# Designing a nanobody against a bacterial four helix bundle protein

The target was a four helix bundle protein from bacteria.

Target sequence: MGEQIKSAKDLRVYKRAYDLSMEIFTISKTWPAEEKFSLTDQIRRSSRSVCANLREAWAKRRYEAHFVSKLTDADGETAETDTWLDYALDCGYIVADEHARLTEENRAVGSMLGSMLNNPQPFVIKKQ

Starting nanobody, numbered sequentially along the chain: EVQLVESGGGLVQAGGSLRLSCVASGIIIENNIMAWYRQPPGNERDWVATILRWTTSYADSVKGRFTVSRDNAKNTLYLQMNSLEPEDTATYYCWDENTRIWGQGTLVTVSS

All structures were computed, and each mutation's effect was inferred from the predicted interface rather than measured.

## CDR1 and CDR3

The first candidate, I28->T/E97->L, was predicted to be helpful. Nanobody position 28, in CDR1, made no lasting contact with either side chain. Position 97, in CDR3, lay against target T26 before and after, and leucine may have suited the threonine's methyl group better than a charged glutamate did. Neither mutation was tested alone, so both were carried forward in the template, the best design so far.

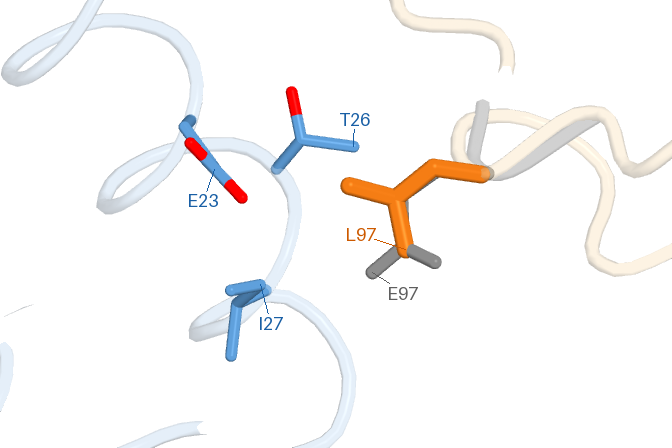
E97->L near target E23, T26 and I27, with the old side chain gray, the new one orange and target residues blue. These views use one predicted model apiece and draw its polar contacts as dashes; only those that persist from model to model count as bonds in the text.

I33->P, in CDR1, was predicted to be harmful. Isoleucine had rested on target E23, whereas proline only grazed T26. New contacts from nanobody R53 to target Y18 and from nanobody N98 to target K29 apparently did not compensate.

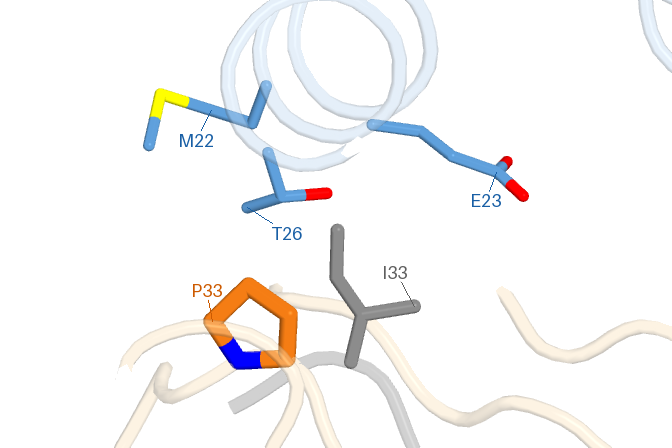
I33->P beside target M22, E23 and T26.

At the same position, I33->V was predicted to be very damaging. Valine keeps isoleucine's branching but is one carbon smaller, and it only brushed target E23 and T26, suggesting that reach mattered.

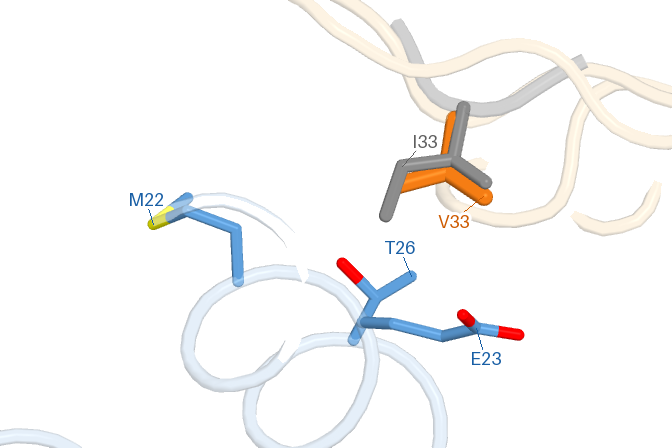
I33->V with target M22, E23 and T26.

## Packing and hydrogen bonds across the loops

For W54->Q, in CDR2, the predicted effect was severely harmful. Tryptophan had covered target K15, Y18 and D19 while its backbone hydrogen-bonded to D19. With glutamine, the nanobody could not be placed reliably, perhaps because a flexible polar side chain could not replace the broad ring.

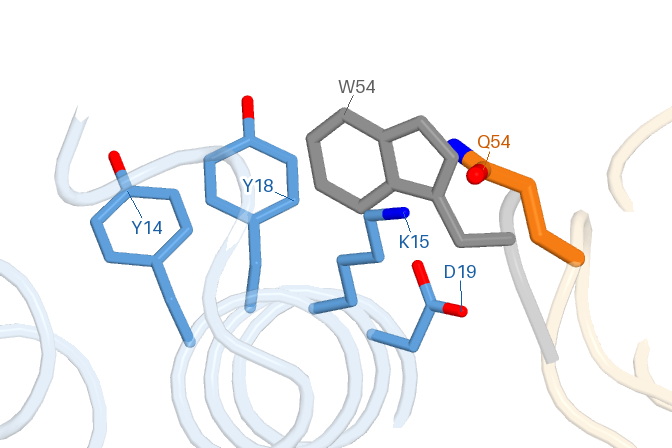
W54->Q and target Y14, K15, Y18 and D19.

I33->L was predicted to be highly damaging. Leucine still lay against target E23, so the contacts did not explain the loss. Taken with valine and proline, it suggested that position 33 needed isoleucine's particular shape as well as its size.

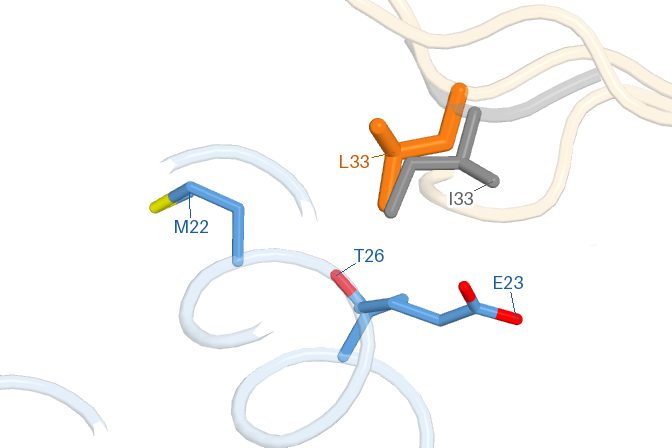
I33->L near target M22, E23 and T26.

The CDR3 candidate L97->N was predicted to be strongly harmful. Leucine had leaned on target T26, but asparagine gave no dependable binding arrangement. An amide of similar size was probably a poor substitute for a nonpolar surface.

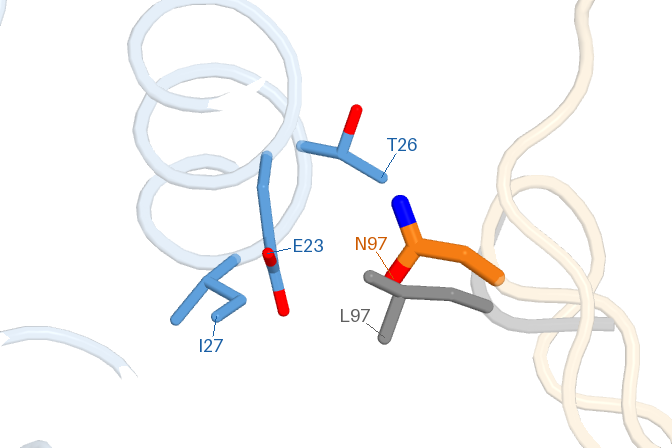
L97->N laid onto the earlier design's pose, with target E23, T26 and I27.

Back in CDR2, T55->L was predicted to do severe damage. Threonine had touched target R16 and hydrogen-bonded to D19 through both backbone and side chain. Leucine kept the R16 contact and the backbone bond but had no hydroxyl to offer the carboxylate, a likely cause of the decline.

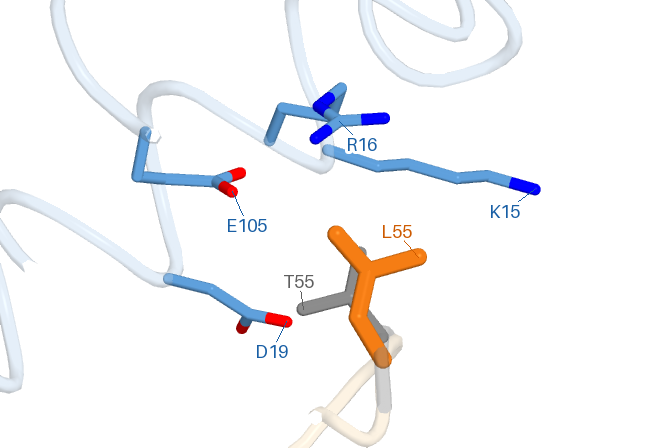
T55->L among target K15, R16, D19 and E105.

## CDR2 and its partners in CDR1 and CDR3

L52->K, in CDR2, was predicted to be advantageous. Leucine had sat against two acidic target residues, D19 and E23. Lysine preserved the packing on D19 and formed a salt bridge with E23, plausibly because it combines a hydrocarbon stem with a positive tip. K52 joined the template.

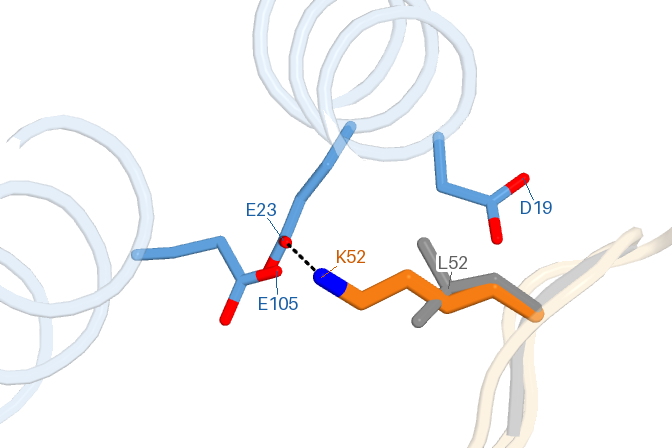
L52->K with target D19, E23 and E105.

The pair I33->P/T55->I was predicted to be very harmful. It removed both the isoleucine that met target E23 and the hydroxyl that bonded to target D19, and no trustworthy placement emerged. Proline had already been unfavorable alone, but this candidate could not apportion the loss.

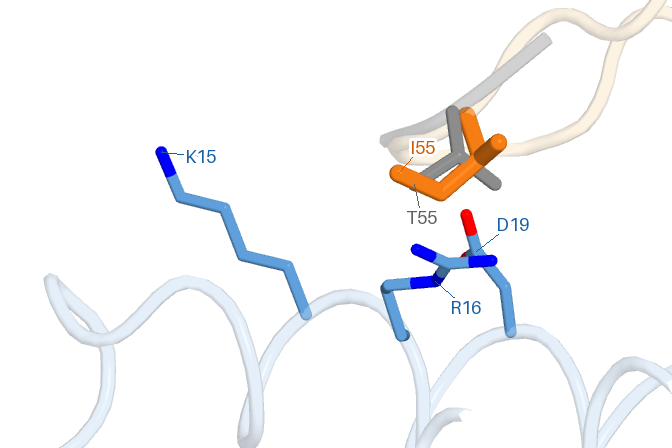
T55->I near target K15, R16 and D19.

Within CDR3, L97->E/R100->S was predicted to be severely damaging. In the template, L97 lay across target T26 and I27, while R100 hydrogen-bonded to the I27 backbone and to T30, on which it also rested. The candidate's position on the target was uncertain. Restoring a charge at 97 or shortening the side chain at 100 could each have contributed.

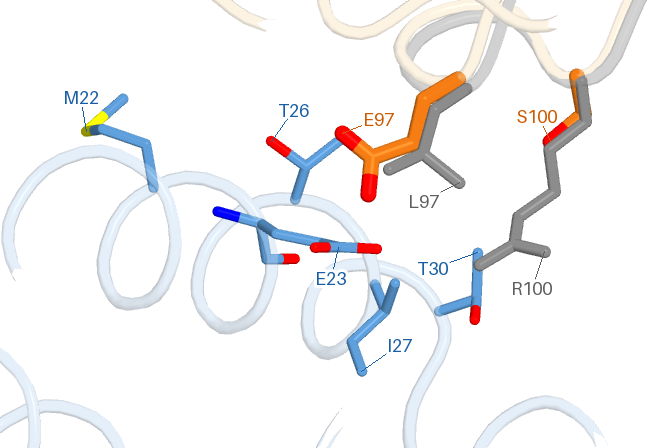
L97->E/R100->S laid onto the earlier design's pose, with target M22, E23, T26, I27 and T30.

W54->L was predicted to be harmful. Leucine retained tryptophan's contacts with target K15, Y18 and D19, and nanobody T55 gained one with K15. Farther away, nanobody R100 left target I27 and T30 and paired with target E98. Leucine fared better than glutamine had, suggesting that nonpolar character counted at 54 and that the larger ring helped seat the whole nanobody.

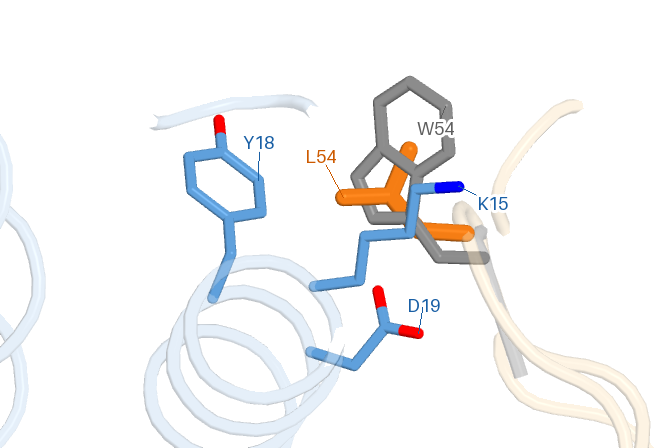
W54->L against target K15, Y18 and D19.

On its own, T55->I was predicted to be highly damaging. Isoleucine touched target R16 and D19 and kept the backbone bond, but the side-chain bond to D19 vanished, as it had with leucine. Nanobody W47, in the framework, also lost target R101, and nanobody R100 lost its hydrogen bonds to I27 and T30. Threonine-like branching was apparently no substitute for the hydroxyl.

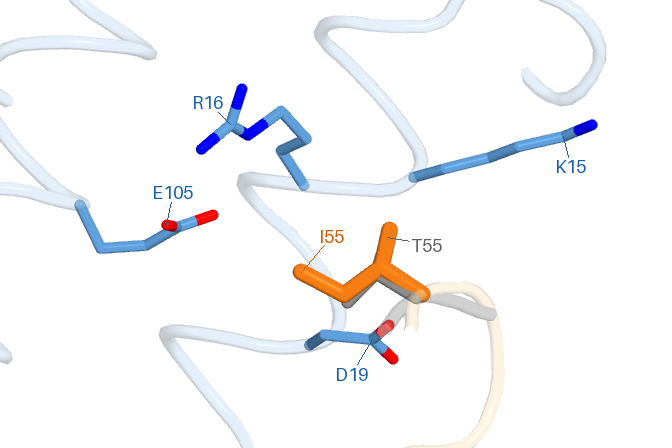
T55->I with target K15, R16, D19 and E105.

## The CDR3 loop

T99->N was predicted to be helpful. Neither residue made a persistent contact with the target, but the neighboring nanobody R100 exchanged its hydrogen bond to target T30 for one to the backbone of T26. Any benefit was probably indirect, perhaps through the loop's shape. N99 was kept in the template.

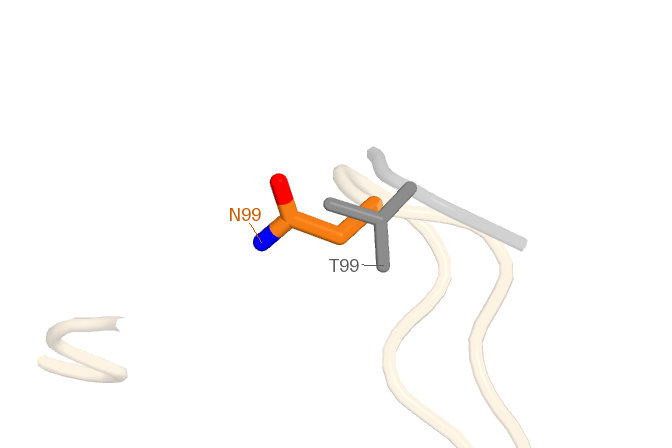
T99->N, with no target residue close enough to be drawn.

Next door, N98->H was predicted to be damaging. Asparagine had only skimmed target T26, and histidine pressed against it more fully. The contacts offered no explanation, though the result showed that added contact need not improve a design.

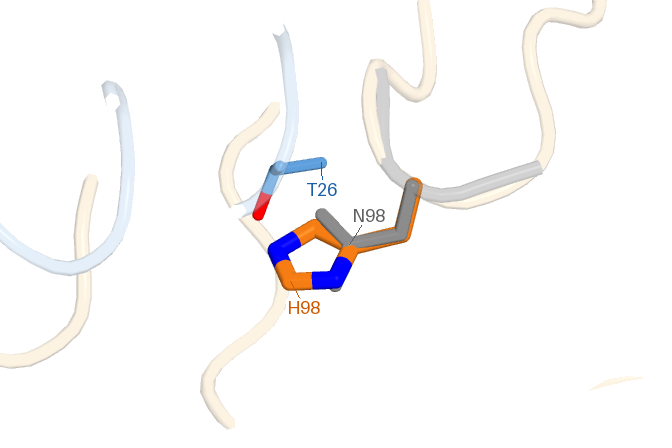
N98->H beside target T26.

## Residues facing target D19 to I27

The CDR2 combination R53->H/T55->V was predicted to be strongly harmful. The R53 backbone had hydrogen-bonded to target D19, and T55 had bonded to D19 twice while touching target K15 and R16. The candidate had no reliable docked structure. Valine's missing hydroxyl fitted the earlier pattern at 55, but histidine's share was unknown.

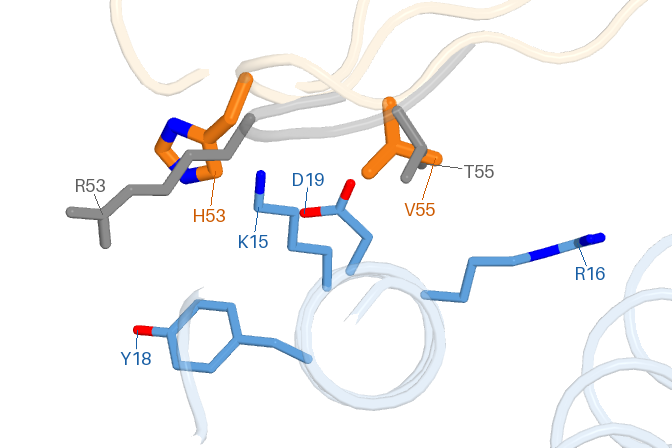
R53->H/T55->V laid onto the earlier design's pose, with target K15, R16, Y18 and D19.

For K52->Y, the prediction was one of severe harm. Tyrosine spread over target D19, M22 and E23 but gave up the salt bridge. Nanobody I33, W47 and T50 gained contacts, while W54 lost target Y18 and T55 lost target R16. As the comparison with leucine had suggested, positive charge seemed more valuable here than nonpolar bulk.

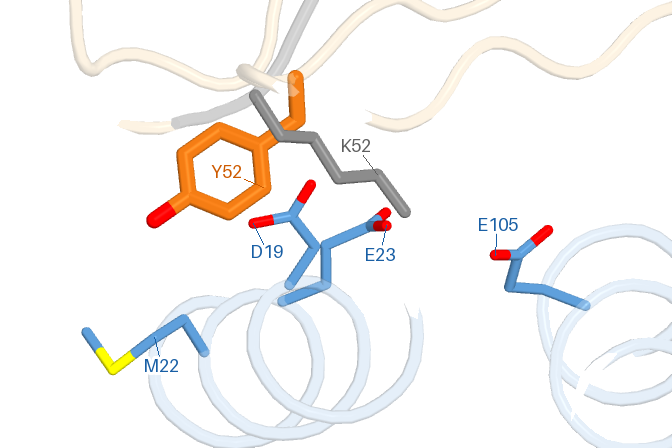
K52->Y among target D19, M22, E23 and E105.

L97->H, in CDR3, was predicted to be very damaging. Where leucine had covered target T26 and I27, histidine scarcely reached T26. Nanobody T55 lost target R16, and R100 lost its bond to the T26 backbone. Nanobody I33 and R53 gained packing, but R53 also approached the like-charged target K9. Along with asparagine, histidine pointed to a need for an aliphatic side chain at 97.

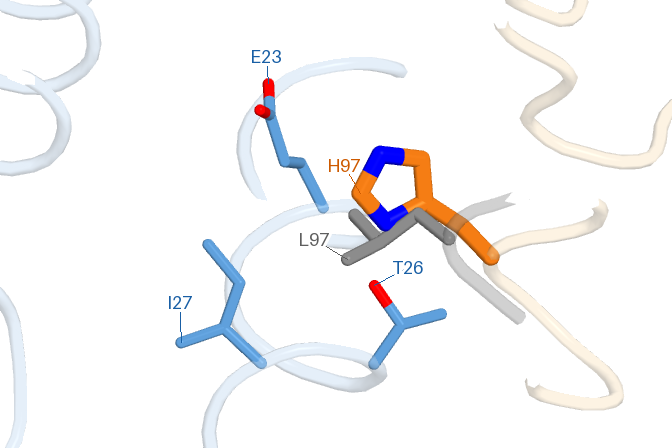
L97->H near target E23, T26 and I27.

## The C-terminal side of CDR2

S57->V was predicted to be harmless, with no clear gain. Serine and valine both made only glancing contact with target E105, so this peripheral position probably contributed little. Nanobody D60 came near the similarly charged target E104 without evident net cost. The template kept serine.

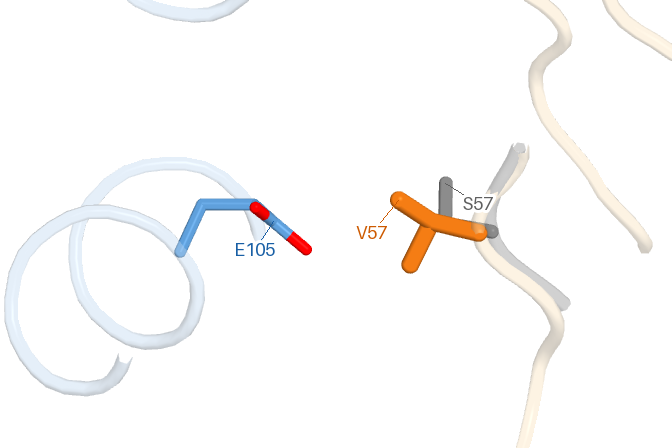
S57->V beside target E105.

T55->N was predicted to be tolerated, performing about as well as the template, which kept threonine. Asparagine packed less widely but retained the contact with target R16 and both hydrogen bonds to D19, and added a bond to the target K15 backbone. Set against leucine and isoleucine, it supported the inference that position 55 needed a hydrogen-bond donor.

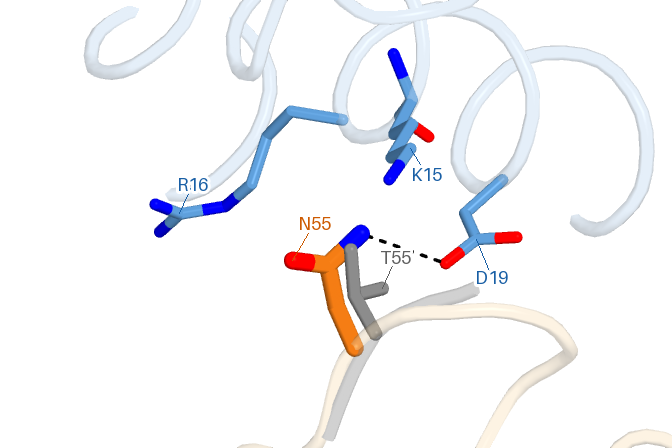
T55->N with target K15, R16 and D19.

## What the target wants from a binder

The best design carried I28->T/L52->K/E97->L/T99->N. It was predicted to be far better than the starting nanobody, and its interface was modelled with confidence.

Final sequence: EVQLVESGGGLVQAGGSLRLSCVASGITIENNIMAWYRQPPGNERDWVATIKRWTTSYADSVKGRFTVSRDNAKNTLYLQMNSLEPEDTATYYCWDLNNRIWGQGTLVTVSS

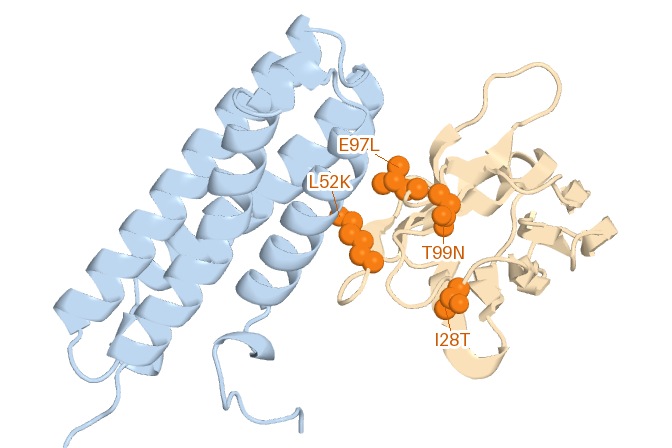
The whole final complex, with the target pale blue, the nanobody pale orange and side chains that differ from the start as orange spheres.

The predictions favored a binder that follows the target's helical surface from K15 to T30, with CDR2 gathered around D19. That aspartate accepted backbone hydrogen bonds from nanobody positions 53, 54 and 55, and another from the side chain at 55, where threonine or asparagine served. Position 54 did best with tryptophan covering target K15 and Y18. Target E23 was best met by lysine at 52 and isoleucine at 33.

In CDR3, the predictions favored leucine at 97 against target T26 and I27, and asparagine at 99, outside the contact surface. Nanobody R100 bonded to the target backbone and W47 rested on target R101, although neither was mutated alone.

The changes to avoid, by these predictions, were nonpolar residues at 55, smaller residues at 54, tyrosine at 52, polar residues at 97, histidine at 98 and even conservative replacements of I33.